User: The target is the molybdopterin synthase sulfur carrier subunit from Pseudomonadota.

Target sequence: MITLLYFARLREALGTGQEQLAQPASVNTLGALRAHLAQRGGAWAKEMAEGRNLRAAVNQTVATADTPVSDGDEVAFFPPVTGG

Starting nanobody, numbered sequentially along the chain: EVQLVESGGGVVQPGGSLRLSCAASGFTFSDHTMSWVRQAPGKGPEWVSSIMSEGNYPLYADSVKGRFTISRDNSKNTLYLQMNSLRPEDTALYYCARDFLPDPGEPIDLSKYHSSQGTLVTVSS

A model of the two together, with the target as the first chain:
């Protein structure tokens, strides 16, 4: 299971702050995970869309689309901080 | 006016520990993500750690993960960095910044953010 965390405006938009996801076989990177979540439609499609300025961390380290994701990982998604 | 004043730097031997503090005033501290950034002599700035306002969720650079712990006390408007297992490469000027989070692959430019003057940490035998 991958633990997913959603913060700030993202948590409000998605209606949840966390969930557990059984890792799909095709999801091995952060970018693939983000795309997988976007396929849910609705708010996920809107907030996870490739053009949205969304940041992520894997196991509390800032991540890029290429960052590996494995079973047992914690993935946090959060919007950019205002102020610059 | 926004002010950030850091303290706690010093000289320690490799393997030692230090705790840095950053006292904040002039804004609602609990509403802002806070970060530690360091700059070694002759090098550009390097992001070290951040703590987000929601849930006090910490983030770490790979180079310090497992050795450094960021925390905050919103009742005291104070940000902390507990540094354990210090190495010579941790030698740098450490400063705190408000609202800064790194973008991977982009240079660090703190001119757009409120940041402190810095406290020197020297790790030397």
């Amino acid at each position: 299971m991958i633990t997913l965390l959603y913060f700030a405006r993202l948590r409000e938009a998605l209606g949840t702050g966390q969930e557990q996801l059984a890792q799909p076989a095709s999801v091995n990177t952060l970018g693939a995970l983000r795309a997988h979540l976007a396929q849910r439609g609705g708010a996920w499609a809107k907030e996870m869309a490739e053009g949205r300025n969304l940041r992520a961390a894997v196991n509390q380290t800032v991540a890029t689309a290429d960052t590996p994701v494995s079973d047992g990982d914690e993935v946090a998604f959060f919007p950019p901080v205002t102020g610059g | 006016e926004v002010q950030l004043v850091e303290s706690g730097g010093g000289v320690v031997q490799p393997g030692g520990s230090l705790r840095l503090s950053c006292a904040a005033s002039g804004f609602t501290f609990s509403d802002h993500t806070m970060s530690w950034v360091r700059q070694a002599p002759g090098k550009g700035p390097e992001w070290v750690s951040s703590i987000m306002s929601e849930g006090n969720y910490p983030l770490y650079a790979d180079s310090v993960k497992g050795r450094f712990t960021i925390s905050r006390d919103n009742s005291k408007n104070t940000l902390y960095l507990q540094m354990n297992s210090l190495r010579p490469e941790d030698t740098a000027l450490y400063y705190c910044a408000r609202d800064f989070l790194p973008d991977p692959g982009e240079p660090i430019d703190l001119s757009k953010y409120h940041s402190s003057q810095g406290t020197l940490v020297t790790v030397s035998s």

Model: All structures and binding effects here are predicted from modelled interfaces, not measured.

User: The binder's Leu101 packs against target Phe78 and Val81, and its backbone hydrogen-bonds to target Arg55. Pro104 rests on target Val62 and Thr64, while Phe100 has no steady contact. Would the Phe100Val + Leu101Gly + Pro104Asp variant bind less well than the starting design?

Model: No, it is predicted to bind better, and it becomes the running best. Val100 and Gly101 only graze target Val81, and Asp104 grazes target Arg55. Several contacts disappear, but binder Tyr60 trades a backbone hydrogen bond to target Thr61 for one to Val62. The altered loop may let the binder seat better, though no single substitution can be credited.

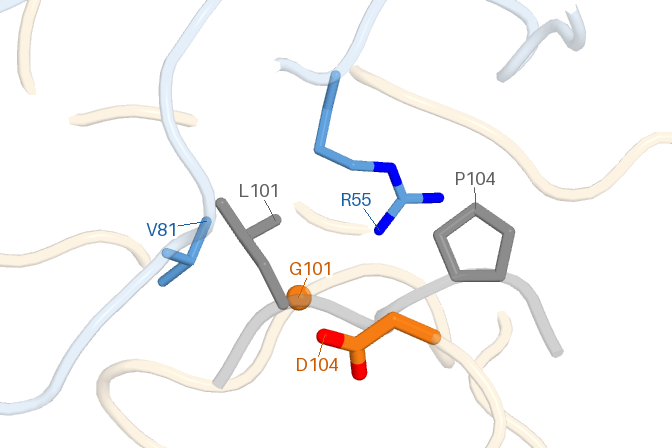
Pro104Asp and Leu101Gly near target Arg55 and Val81, with old side chains gray, new ones orange and target residues blue. The close-ups each come from a single predicted structure, whose polar contacts are dashed; a bond that most other predictions lack is treated as absent in the text.

User: Binder Asp103 just brushes target Arg55. Say what Asp103Trp does to the interaction.

Model: It loosens the predicted interaction. Trp103 lies against target Arg55, Phe78, Pro80 and Val81, and its backbone hydrogen-bonds to that arginine. These added contacts don't explain the loss.

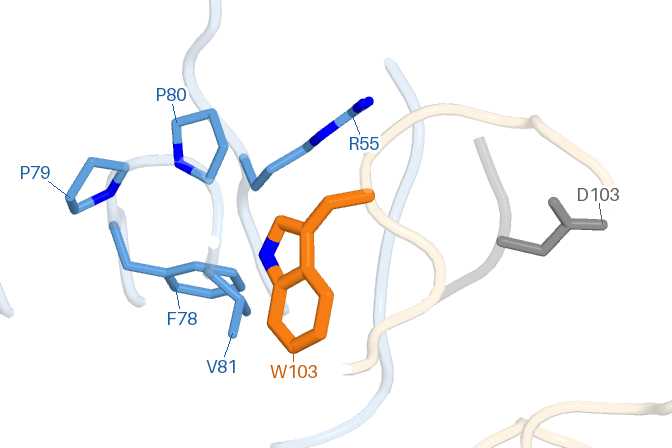
Asp103Trp beside target Arg55, Phe78, Pro80 and Val81.

User: In the binder, His32 has no steady contact, Asp99 skims target Val81, Thr82 and Gly83, and Pro102 touches target Val62 while its backbone bonds to target Arg55. Does His32Ala + Asp99Glu + Pro102Lys improve binding, or is it a liability?

Model: It's a large predicted liability, with no reliable bound structure. Losing proline may make the loop too flexible, but the three effects can't be separated.

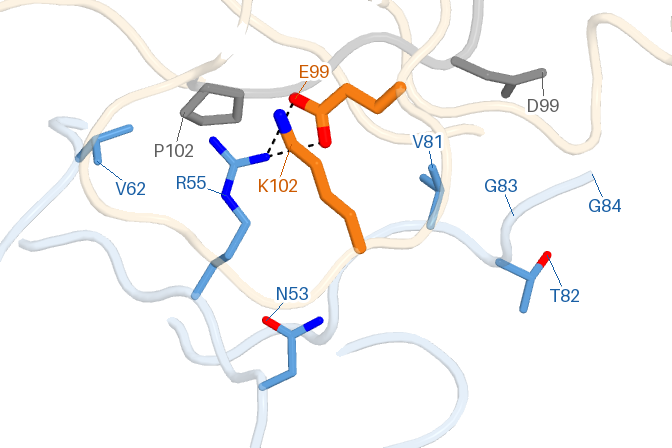
Asp99Glu and Pro102Lys with target Arg55, Val62 and Val81.

User: Binder Thr33 sits against target Val81. Would the Thr33Leu variant bind less well than the running best?

Model: Yes, far less well by prediction. The binder can't be placed with confidence; leucine may fit poorly where the shorter threonine meets the valine.

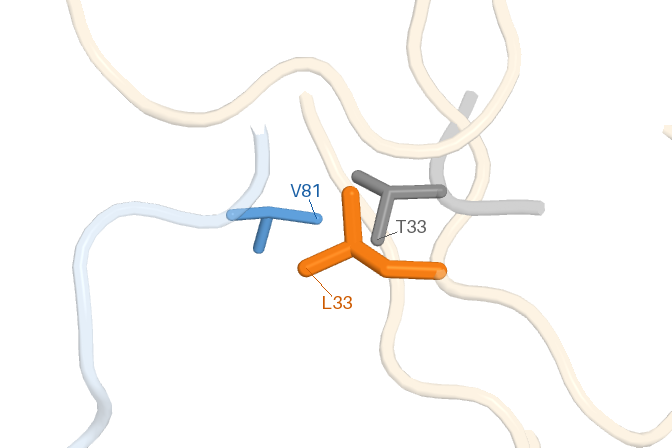
Thr33Leu next to target Val81.

User: Binder Pro58 contacts target Gln60, Asp99 skims target Val81 through Gly83, and His32 has no steady partner. Say what His32Leu + Pro58Thr + Asp99Thr does to the interaction.

Model: It greatly loosens the modelled interaction. No dependable arrangement emerges, so contacts can't show which substitution is responsible.

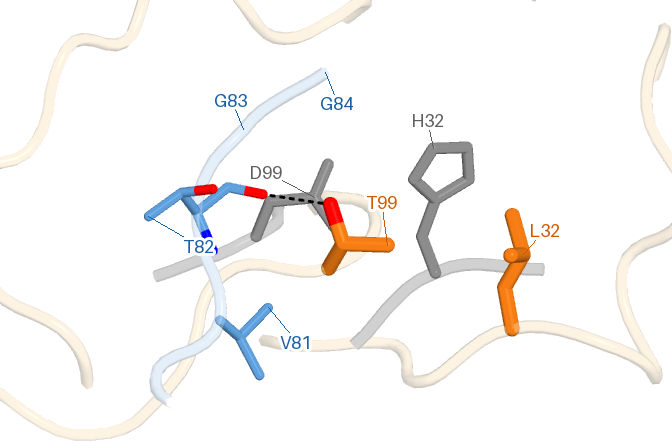
Asp99Thr and His32Leu with target Val81 through Gly84.

User: Does Thr33Ser, at the binder threonine touching target Val81, improve binding, or is it a liability?

Model: It's a severe liability in the predictions, leaving the binding geometry uncertain. Serine keeps the hydroxyl but lacks the methyl group. Since leucine also fares badly, threonine's compact, branched shape probably matters.

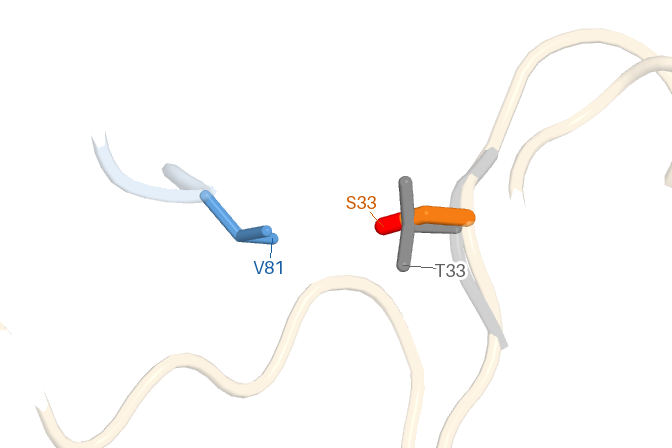
Thr33Ser beside target Val81.

User: Binder Tyr57 lies against target Leu5, Phe7, Gln60, Glu74 and Ala76 and hydrogen-bonds to Glu74, while Asp103 brushes target Arg55. Would the Tyr57Trp + Asp103Leu variant bind less well than the running best?

Model: Yes, it is expected to bind far less well, and it has no trustworthy placement. Tryptophan is bulkier and lacks tyrosine's hydroxyl, which may spoil the fit, though Asp103Leu could contribute.

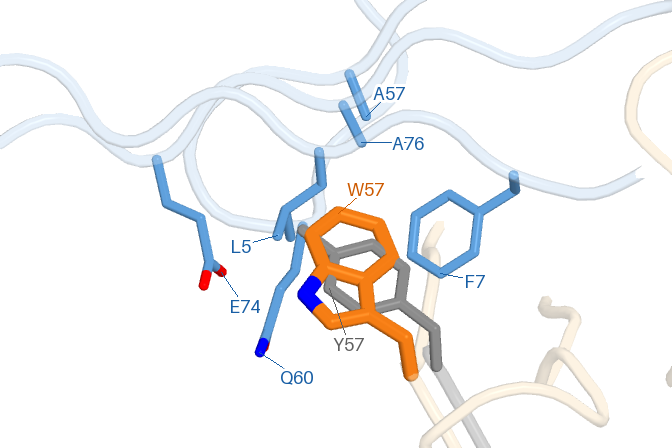
Tyr57Trp among target Leu5, Phe7, Gln60, Glu74 and Ala76.

User: Say what Tyr57Arg alone does, replacing the binder ring that spans that patch.

Model: It sharply loosens the predicted interaction, and no convincing complex results. Arginine could in principle pair with target Glu74, but probably can't replace an aromatic ring against Leu5 and Phe7.

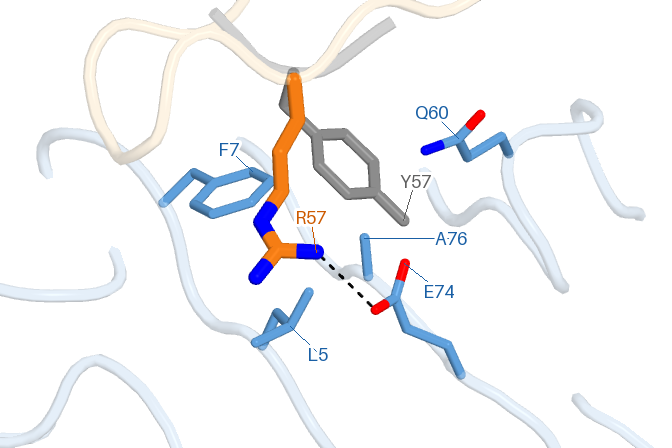
Tyr57Arg with target Leu5, Phe7 and Glu74.

User: Tyr57Thr + Asp99Glu + Val100Thr changes that same tyrosine and two binder residues that lightly touch target Val81. Does it improve binding, or is it a liability?

Model: It's a major computed liability, without a settled bound position. Threonine is probably too short to cover the tyrosine's patch, although the other substitutions may also hurt.

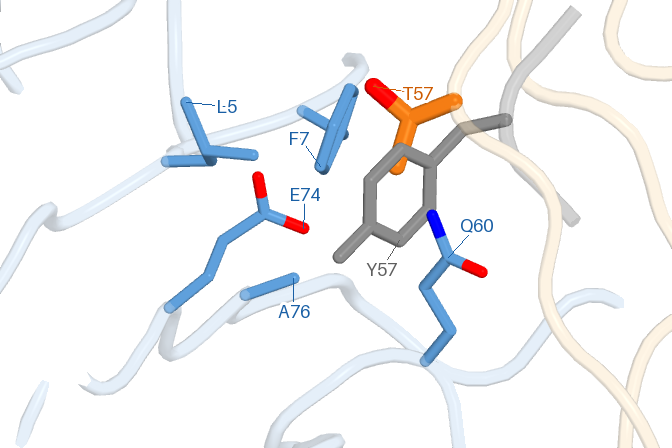
Tyr57Thr near target Leu5, Phe7 and Glu74.

User: Binder Tyr57 offers both ring packing and a hydrogen bond to target Glu74. Would the Tyr57Phe variant bind less well than the running best?

Model: Yes, far less well in the predictions. Phe57 touches the same five target residues, and binder Lys65 even gains a hydrogen bond to target Thr61, but the bond to Glu74 is gone. This points to the hydroxyl, which none of the replacements can present as tyrosine does.

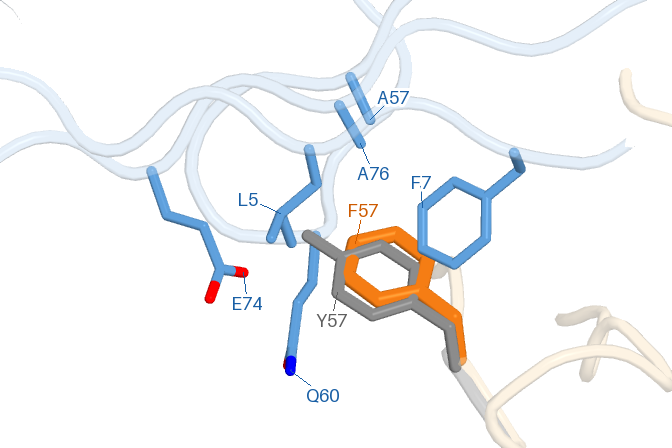
Tyr57Phe among target Leu5, Phe7, Gln60, Glu74 and Ala76.

User: Binder Asp99 and Asp103 make only glancing contacts, around target Val81 and Arg55 respectively. Say what Asp99Glu + Asp103Tyr does to the interaction.

Model: It loosens the modelled interaction greatly, and the binder's placement becomes unreliable. Such light original contacts don't explain a loss this large.

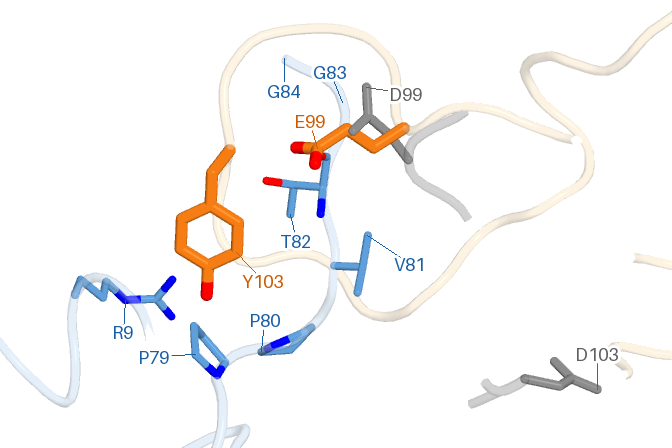
Asp103Tyr and Asp99Glu with target Arg9 and Pro79 through Gly84.

User: Binder Glu54 rests against target Phe7 and Arg11, forms a salt bridge with Arg11 and hydrogen-bonds to the backbone of Ala8. Does Glu54Leu improve binding, or is it a liability?

Model: It's a large predicted liability, with no credible docked structure. Leucine can form neither polar link, which likely accounts for the loss.

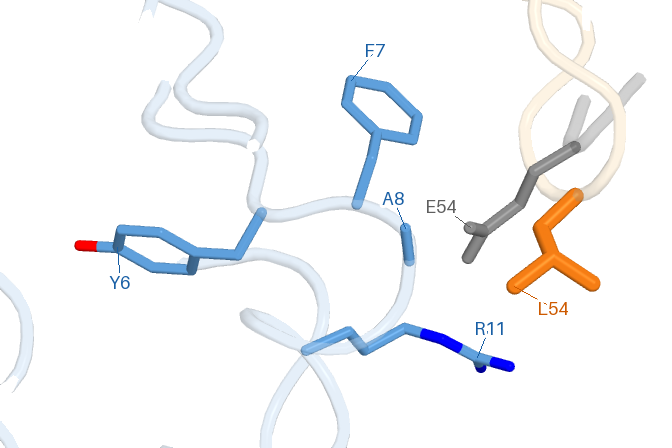
Glu54Leu beside target Phe7, Ala8 and Arg11.

User: Binder Leu59 touches target Phe78, and Lys112 has no lasting contact. Would the Leu59Tyr + Lys112Ala variant bind less well than the running best?

Model: No, it is predicted to bind better, and both substitutions carry forward. Tyr59 reaches target Gln60 as well as Phe78, while Ala112 makes no steady contact. Binder Lys65 also settles against Gln60, and Tyr57 stops packing against target Glu74 but keeps its hydrogen bond. The broader ring at 59 is a plausible cause, though it isn't tested alone.

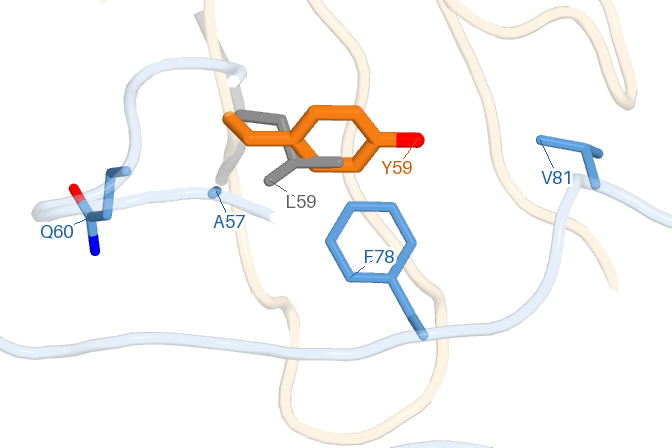
Leu59Tyr with target Gln60 and Phe78.

User: Binder Gly55 has no steady target contact. Say what Gly55Arg does to the interaction.

Model: It tightens the predicted interaction and joins the running best. The binder's new Arg55 lies against target Phe7 and Gly17 and hydrogen-bonds to the backbones of Tyr6 and Gly17. Its long reach and hydrogen-bond donors apparently outweigh the like charge of nearby target Arg11.

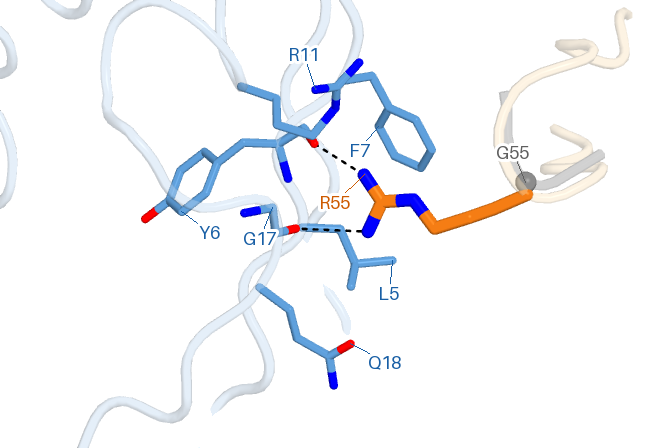
Gly55Arg near target Tyr6, Phe7, Arg11 and Gly17.

User: Binder Tyr59 now spans target Gln60 and Phe78. Does Tyr59Asp improve binding, or is it a liability?

Model: It's a severe predicted liability, and no reliable complex emerges. Leucine and tyrosine can both cover Phe78, whereas a short, charged aspartate probably suits that nonpolar surface poorly.

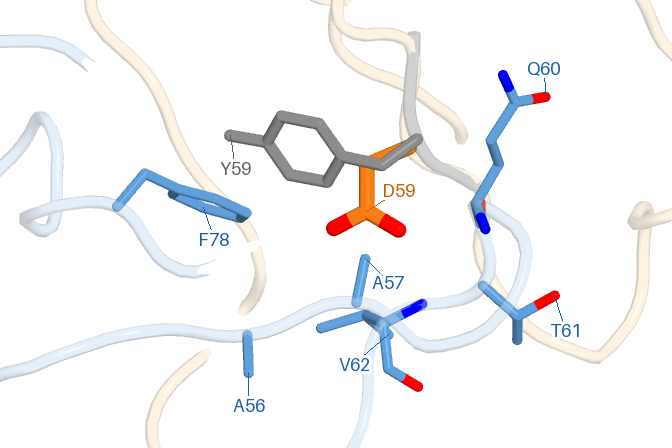
Tyr59Asp with target Gln60, Val62 and Phe78.

User: Binder Glu54 still pairs with target Arg11 and bonds to Ala8. Would the Glu54Arg variant bind less well than the running best?

Model: Yes, it is expected to bind far less well. Arg54 still touches target Phe7 and Arg11, but both polar links vanish, and binder Arg55 loses its two hydrogen bonds. A new salt bridge from binder Asp104 to target Arg55 doesn't compensate. Together with the leucine result, this suggests that position 54 needs a negative charge facing Arg11.

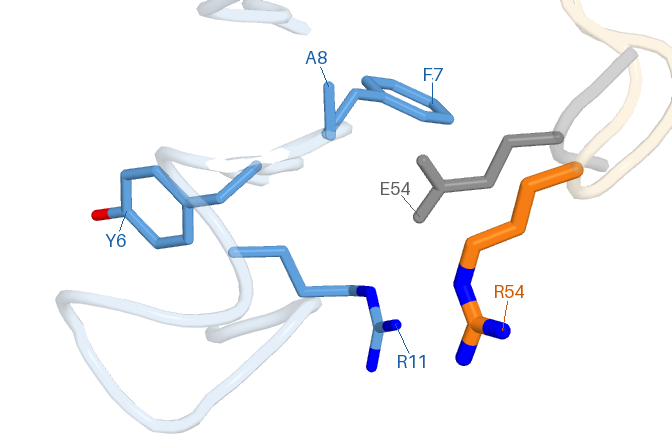
Glu54Arg beside target Phe7, Ala8 and Arg11.

User: Binder Arg55 bonds to target Tyr6 and Gly17, Tyr59 covers target Gln60 and Phe78, and Asp104 now lacks a steady contact. Say what Arg55Gly + Tyr59Leu + Asp104Leu does to the interaction.

Model: It greatly loosens the computed interaction. Leu59 keeps both partners and Leu104 reaches target Val62, but Gly55 has no steady contact and binder Tyr60 loses its backbone bond to Val62. The lost hydrogen bonds probably contribute, consistent with the earlier gain from Gly55Arg alone.

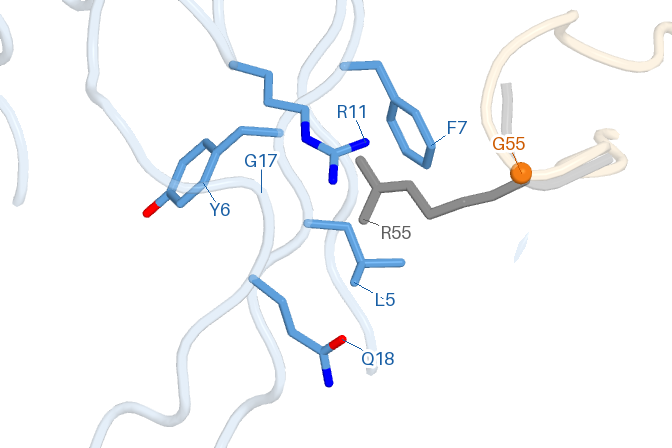
Arg55Gly with target Tyr6, Phe7 and Gly17.

User: Binder Tyr57 still covers its patch and bonds to target Glu74, while Gly101 grazes target Val81. Does Tyr57Thr + Gly101Tyr improve binding, or is it a liability?

Model: It's a large liability by prediction, with no dependable placement. That fits the other losses of Tyr57, though added bulk at 101 may also interfere.

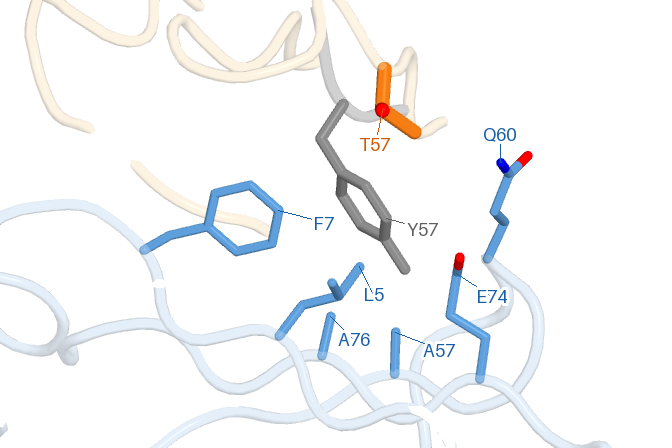
Tyr57Thr among target Leu5, Phe7, Gln60 and Glu74.

User: Binder Met52 lies against target Phe7 and Phe78, binder Arg55 bonds to target Tyr6 and Gly17, and Val100 brushes target Val81. Would the Met52Tyr + Arg55Thr + Val100Tyr variant bind less well than the running best?

Model: Yes, far less well in the predictions. Tyr52 keeps both phenylalanines and adds target Ala8, Tyr100 still only brushes Val81, and Thr55 touches just Phe7. Binder Glu54 and Pro102 lose their packing against target Phe7 and Val62, respectively. Losing the arginine's hydrogen bonds is a likely cause, but it isn't isolated here.

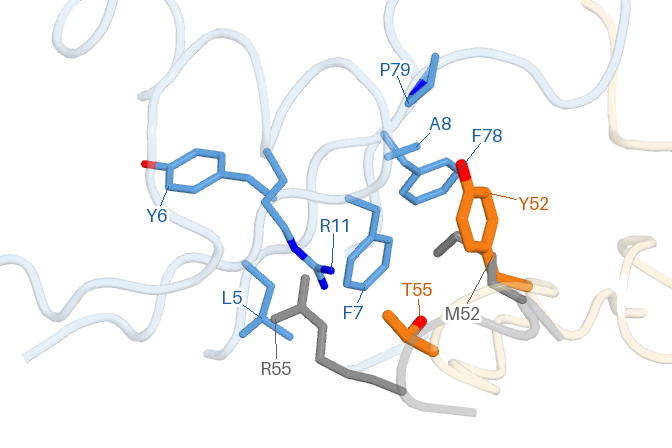
Arg55Thr and Met52Tyr with target Tyr6, Phe7, Ala8 and Phe78.

User: Which design is best overall?

Model: The one carrying Gly55Arg + Leu59Tyr + Phe100Val + Leu101Gly + Pro104Asp + Lys112Ala. It is predicted to bind far better than the start, with a confidently modelled interface.

Its sequence: EVQLVESGGGVVQPGGSLRLSCAASGFTFSDHTMSWVRQAPGKGPEWVSSIMSERNYPYYADSVKGRFTISRDNSKNTLYLQMNSLRPEDTALYYCARDVGPDDGEPIDLSAYHSSQGTLVTVSS

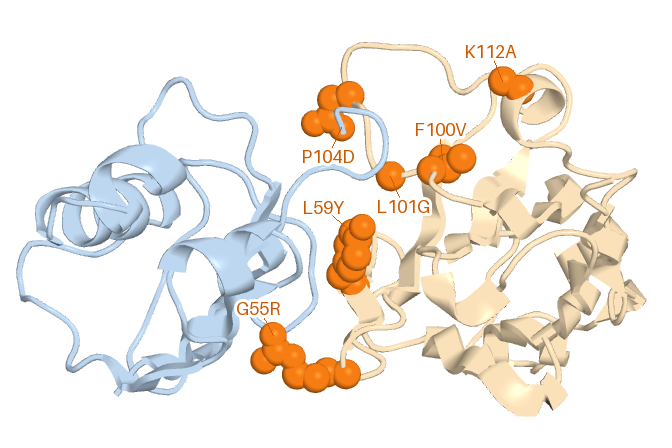
The whole final complex, with the target pale blue, the binder pale orange and side chains that differ from the start as orange spheres.

User: What does this target want from a binder?

Model: The predictions favor packing around target Phe7 and Phe78, anchored by well-placed polar groups. On the binder, that means tyrosine at 57 with its hydroxyl on target Glu74, glutamate at 54 facing target Arg11, and arginine at 55 reaching the backbone of target Tyr6 and Gly17. They also favor a large, uncharged side chain such as tyrosine at 59, and threonine at 33 against target Val81. Binder Met52 covers both phenylalanines, Trp47 meets target Val62, and Tyr60 pairs with the backbone of target Gln60 and Val62, though none of these three is varied alone.

The predictions argue against removing the hydroxyl at 57, removing or reversing the charge at 54, putting aspartate at 59 and resizing residue 33. Extra bulk in the binder's 99 to 104 loop shows no predicted benefit, even where it adds contacts.